# Shaping a minibinder against mRNA-decapping enzyme subunit 1

The starting design is an 87-residue minibinder that lays its β-strands and first helix against mRNA-decapping enzyme subunit 1 from Schizosaccharomyces pombe. All structures and binding outcomes here are computed, not measured.

Target sequence: MEDENILRNAVNLQVLKFHYPEIESIIDIASHVAVYQFDVGSQKWLKTSIEGTFFLVKDQRARVGYVILNRNSPENLYLFINHPSNVHLVDRYLIHRTENQHVVGLWMFDPNDMSRIFNIVKESLLR

Starting binder: MDVDKLLDKVLNLMKFGHLDKDGDKTYYQLPVEKGVYIHIKVNDDGSGTIKLWGSKYRYVSADFKNEEELKEKFPKLVEEFEEFRKQ

Predicted starting complex, target first:
């Protein structure tokens, strides 16, 4: 029970560290997330090929970010969240405005994950 | 490299590493080495598909009916993968 969750966290962290050795810990998990990108030209959300488990993570420099381990191919997503003002809840999306001014829409299949992850992101970025 | 050790990692991942669940399907991802990845899709009835990726676009795969069949097929899958990447 408690030991099983510790083992699960350790296994998941080993997988993440293989891809991104600088990751220190997992803050929270959303079991199933589809990634959209907002296309300014068409004013539409375009679904990317990235879909899978979402890991909110902290690295060795205390930076907060997230990894999505893609079910569709070996090509994963790892992005940093630099400031609480860069994330918003709009409709069914957890929206992340990146430093390159791209707008990522995280569509979390469990809507409880959306509000929980949003709040934890805000809390994790407090100084 | 070591087929038995790798199979142990696969089975351990399927027991403890719940990475991605979509209704009646569960997806697992295990990196083996740089550029080599295992993806597994398991249905609720225990059947599924295991893929060994050697690139973004190329893989070898096997279907299985249950864990017993996965164990039986895994050594040949690895052998097929090793032959595949020599080319």
């Amino acid at each position: 029970m408690e030991d099983e969750n510790i083992l699960r966290n350790a296994v998941n962290l080993q997988v993440l560290k293989f891809h991104y050795p600088e990751i220190e810990s997992i803050i929270d998990i959303a079991s199933h997330v589809a990634v959209y990108q907002f296309d300014v030209g068409s004013q539409k959300w375009l679904k990317t090929s990235i879909e899978g488990t979402f890991f909110l993570v902290k690295d060795q420099r205390a930076r907060v970010g997230y990894v999505i381990l893609n079910r569709n191919s070996p090509e994963n997503l790892y992005l940093f969240i630099n400031h609480p003002s860069n994330v918003h809840l709009v409709d069914r999306y957890l929206i992340h405005r990146t430093e390159n001014q791209h707008v990522v829409g995280l569509w979390m299949f469990d809507p409880n994950d959306m509000s929980r992850i949003f709040n934890i992101v805000k809390e994790s970025l407090l100084r | 490299m070591d087929v038995d050790k790798l199979l142990d990692k696969v089975l351990n991942l399927m027991k403890f590493g719940h990475l991605d669940k979509d209704g009646d399907k569960t997806y697992y991802q295990l990196p083996v080495e740089k550029g080599v990845y295992i993806h597994i899709k398991v249905n609720d009835d225990g059947s599924g598909t295991i893929k060994l990726w050697g690139s973004k676009y190329r893989y070898v795969s096997a279907d299985f009916k249950n864990e017993e069949e996965l164990k039986e097929k895994f050594p040949k899958l690895v052998e097929e993968f090793e032959e595949f990447r020599k080319q």

On the binder's first helix, F16 rests against target E4 and L7. Along its strands, D20 and D22 form salt bridges with target R71, Y27 leans on that same arginine, and Q29 hydrogen-bonds to the backbone of target N70. Binder P31 meets target V15, F18 and H19. Binder Y37, H39 and W53 gather around target P74, while binder K56 pairs with target E75.

## 1. F16→L, H18→L and H39→F

What happens when F16→L, H18→L and H39→F are made together?

The variant scores level with the start, which remains the incumbent. In a binder loop, L18 settles against target V11, N12 and V15, and on the third strand F39 adds contact with target R71. However, binder L16 loses target E4 and a backbone hydrogen bond to target R8. Gains and losses may cancel.

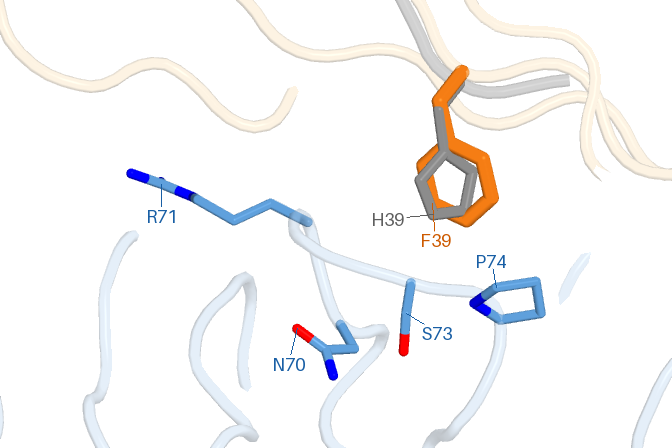
H39→F beside target R71, S73 and P74, with the old side chain gray, the new one orange and target residues blue. Dashes in these pictures mark polar contacts in a single prediction; the description keeps to bonds found in a majority of the models.

## 2. Q29→W

How does Q29→W, on the binder's second strand, fare?

It is predicted to weaken binding and is dropped. Tryptophan keeps the hydrogen bond to target N70 and extends its packing from target L69 to N70 and R71. Yet binder Y37 loses target H19, and binder W53 loses target S73, suggesting that the bulky ring unsettles neighboring strands.

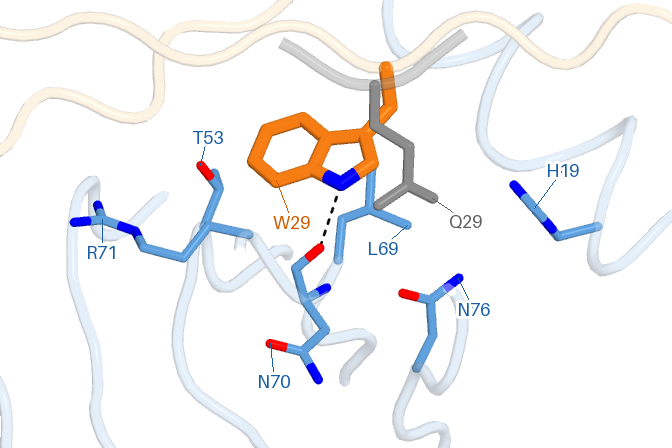
Q29→W among target L69, N70 and R71.

## 3. D22→N, P31→Y and W53→Y

What follows from combining D22→N, P31→Y and W53→Y?

The predicted effect is negative, so the incumbent stays. Uncharged N22 cannot form a salt bridge with target R71, and binder D20 loses its bridge too. Binder Y31 gives up target V15, while Y53 gives up target S73. Lost charge pairing is a plausible cause, but no single change can be blamed.

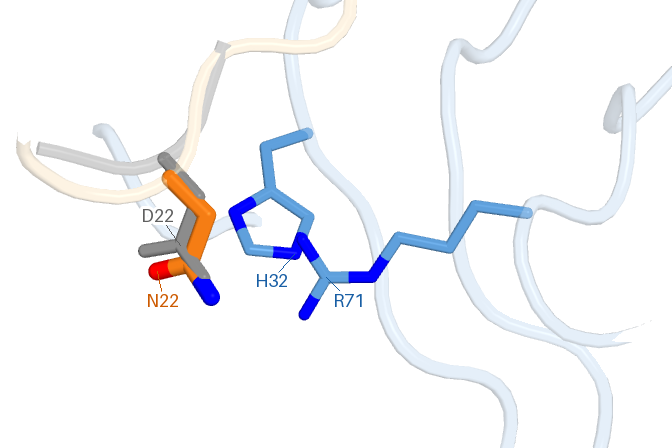
D22→N next to target H32 and R71.

## 4. H18→E

What does H18→E do in the loop after the binder's first helix?

It scores below the incumbent and is discarded. Histidine only grazes target R8, whereas glutamate hydrogen-bonds to target N12 and lies against target I29, T53 and F55. Burying a charge beside nonpolar side chains may cost more than these contacts return. Binder P31 also loses target V15.

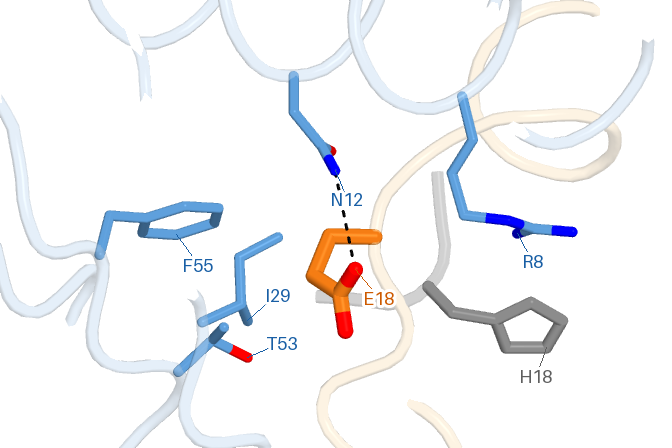
H18→E with target R8, N12, I29, T53 and F55.

## 5. Q29→M

Does Q29→M move the prediction?

The predicted effect is neutral, and glutamine stays. Methionine preserves the packing against target L69 but lacks the hydrogen bond to the target N70 backbone, which seems dispensable in this design.

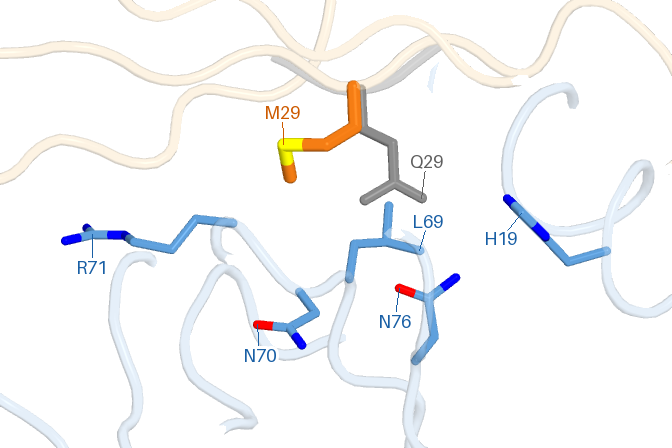
Q29→M near target L69, N70 and R71.

## 6. H18→L

How does H18→L behave on its own?

It is predicted to strengthen binding, and the variant becomes the incumbent. Leucine only brushes target R8, as histidine does, along with target N12, while binder Y57 gains contact with target P74. These light contacts explain little, though the contrast with glutamate suggests that a nonpolar side chain suits this position.

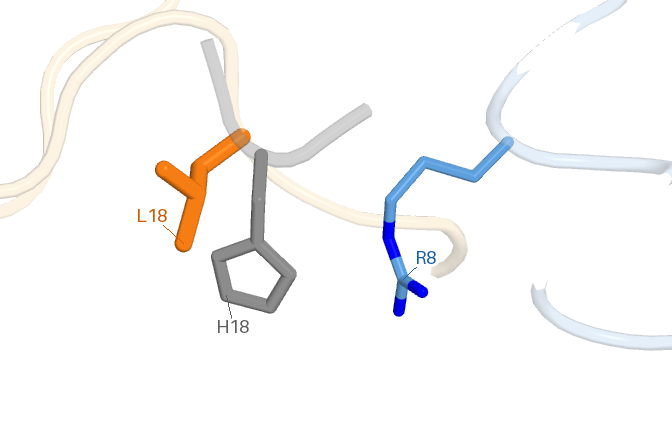
H18→L beside target R8.

## 7. F16→N and E33→K

With L18 in place, what comes of F16→N and E33→K?

The pair scores about the same as the incumbent and is not kept. Binder N16 still touches target L7, and the backbone hydrogen bond to target R8 passes to binder G17. Binder D20 loses its bonds to target T53 and R71, perhaps offset by binder L18 settling against target N12 and T53.

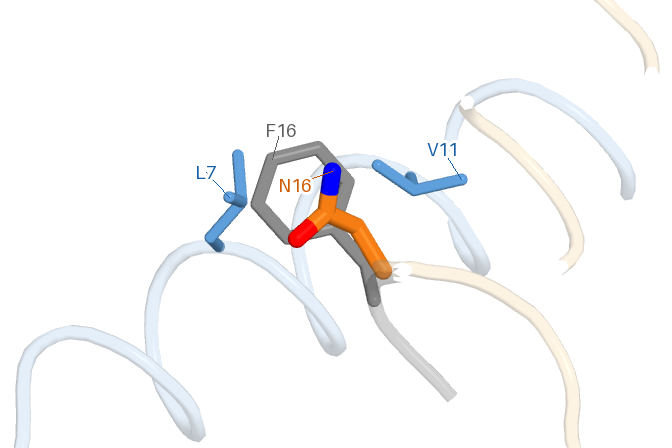
F16→N alongside target L7 and V11.

## 8. E33→K

What does the charge reversal E33→K do alone?

Predicted binding is essentially unchanged, and the incumbent stands. Either side chain on this part of the second strand merely skims target F18, so its charge probably matters little.

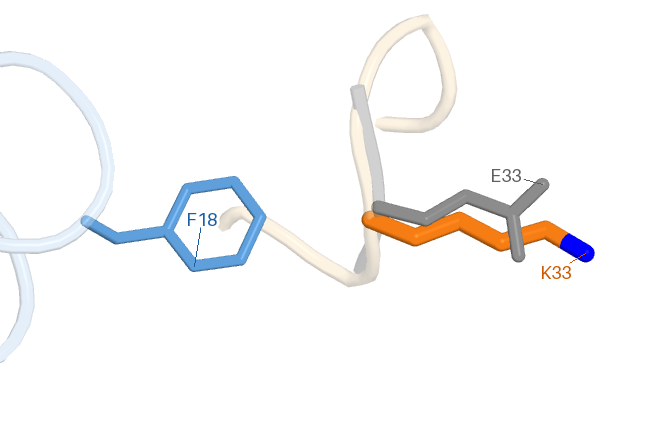
E33→K near target F18.

## 9. Q29→M with L18 present

How does Q29→M fare in a binder carrying L18?

This time it scores below the incumbent and is set aside. Here glutamine hydrogen-bonds to the backbones of target L69 and N70, while methionine retains only the packing against target L69. Binder D20 also loses contact with target G52 and T53. The glutamine seems to matter more in this setting: a neutral change need not stay neutral as a design evolves.

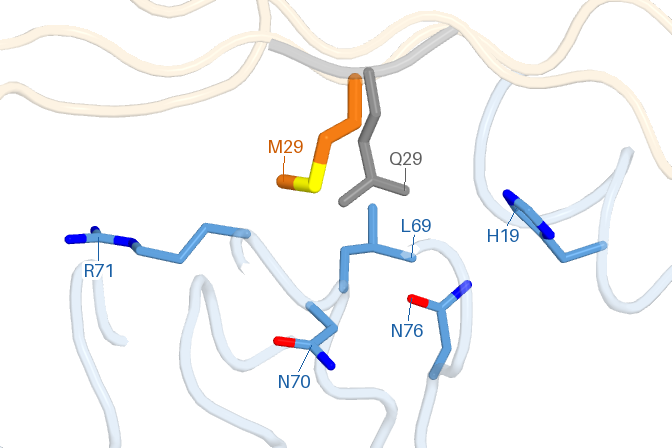
Q29→M with target H19, L69 and N70.

## 10. F16→N, D20→E and Q29→K

Where does a variant with F16→N, D20→E and Q29→K land?

It scores far below the incumbent and is rejected. Its placement on the target is too uncertain for new contacts to be read. Since F16→N is tolerated in variant 7, suspicion falls on the longer acid at binder position 20, or on a lysine placed near positively charged target R71. Neither is tested alone.

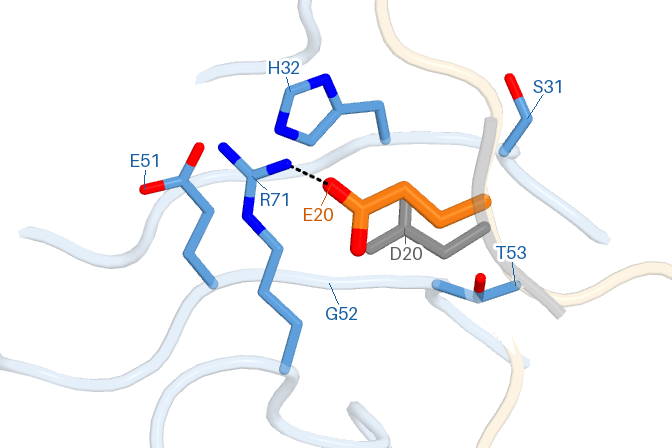
D20→E amid target H32, G52, T53 and R71.

## 11. L13→F, Y27→F and S55→G

What is the joint effect of L13→F, Y27→F and S55→G?

The predicted effect is positive, and all three enter the incumbent. On the binder's first helix, L13 hardly reaches target V11, but the larger F13 covers target V11 and V15. Binder F27 stays against target R71 without the hydroxyl, and G55 in a binder loop comes just within reach of target P74. Covering the nonpolar valines is an attractive explanation, although the credit belongs to the group.

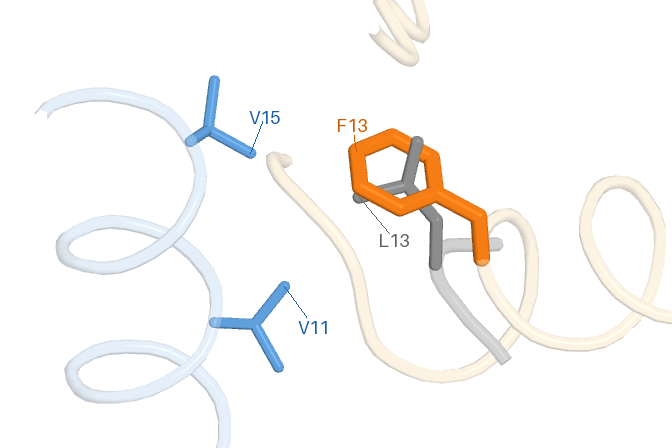
L13→F facing target V11 and V15.

## 12. F16→V and W53→Q

How does the design respond to F16→V with W53→Q?

The pair is predicted to weaken binding sharply and is dropped. No reliable bound arrangement emerges. In the incumbent, F16 touches target L7, and W53 lies over target S73 and P74. Aromatic rings stack well on proline, so losing the tryptophan may be responsible, but valine's poor fit in helices could also contribute.

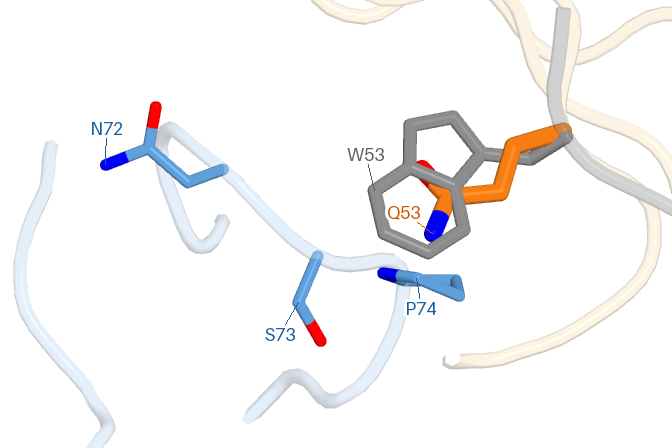
W53→Q by target N72, S73 and P74.

## 13. F16→N and G54→D

What results from pairing F16→N with G54→D?

The variant scores slightly above the incumbent and replaces it. Binder N16 trades packing against target L7 for glancing contact with target L7, R8 and V11. Binder position 54 makes no lasting contact before or after. The small gain may be indirect: binder G17 gains a backbone hydrogen bond to target R8, and binder K56 settles against target P74 and E75.

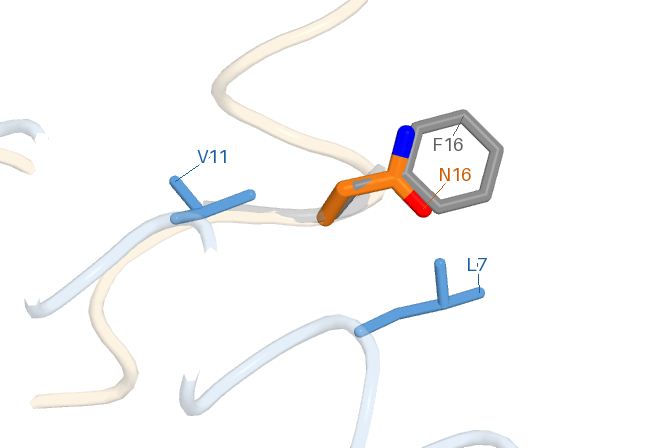
F16→N near target L7 and V11.

## 14. W53→F and K56→N

What do W53→F and K56→N do together?

Predicted binding holds about steady, and neither is adopted. Binder F53 keeps the contacts with target S73 and P74, suggesting that a smaller ring can serve. Binder N56 lets go of target P74 and E75, while binder Y57 picks up that proline, possibly compensating.

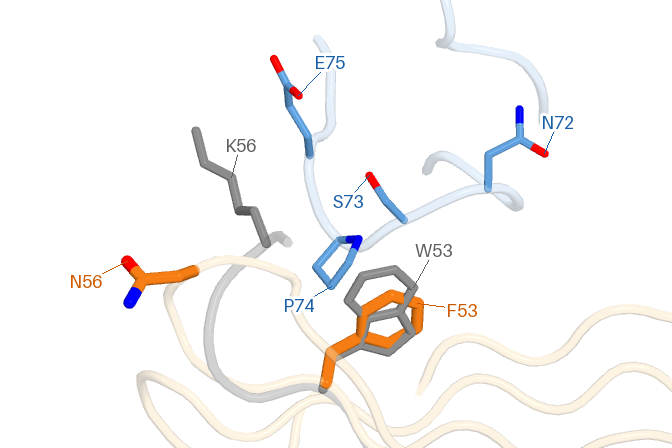
W53→F and K56→N with target S73, P74 and E75.

## What the target wants

The best design is variant 13, which scores far above the start and carries L13→F, F16→N, H18→L, Y27→F, G54→D and S55→G.

Final binder: MDVDKLLDKVLNFMKNGLLDKDGDKTFYQLPVEKGVYIHIKVNDDGSGTIKLWDGKYRYVSADFKNEEELKEKFPKLVEEFEEFRKQ

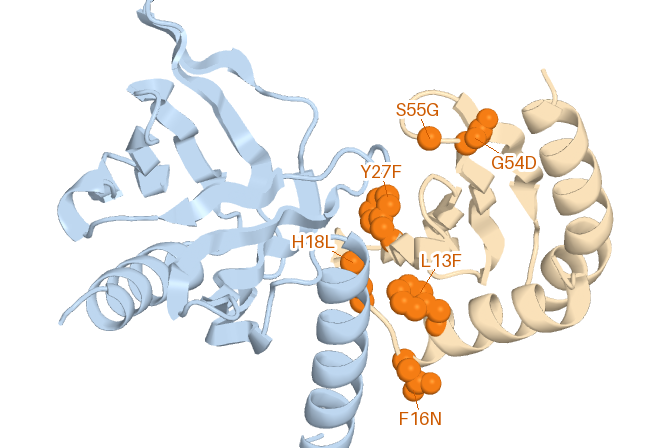
The whole final complex, with the target pale blue, the binder pale orange and side chains that differ from the start as orange spheres.

The predictions favor nonpolar side chains at binder positions 13 and 18. In the final model, F13 covers target V11 and V15, while L18, the only change to help in isolation, rests on target T53, F55 and L69.

The favored design also surrounds target R71 with the acids D20 and D22 and an aromatic ring at position 27. It keeps binder Q29 beside target N70, and compact P31 against target V15 and F18. The rings of binder Y37, H39 and W53 meet target P74. Binder position 16 need not be aromatic, and position 33 accepts either charge.

The predictions argue against glutamate at binder position 18 and against tryptophan or methionine at 29. Less certainly, because these changes come in groups, they discourage lengthening binder D20, neutralizing D22, enlarging P31 or removing the ring at position 53.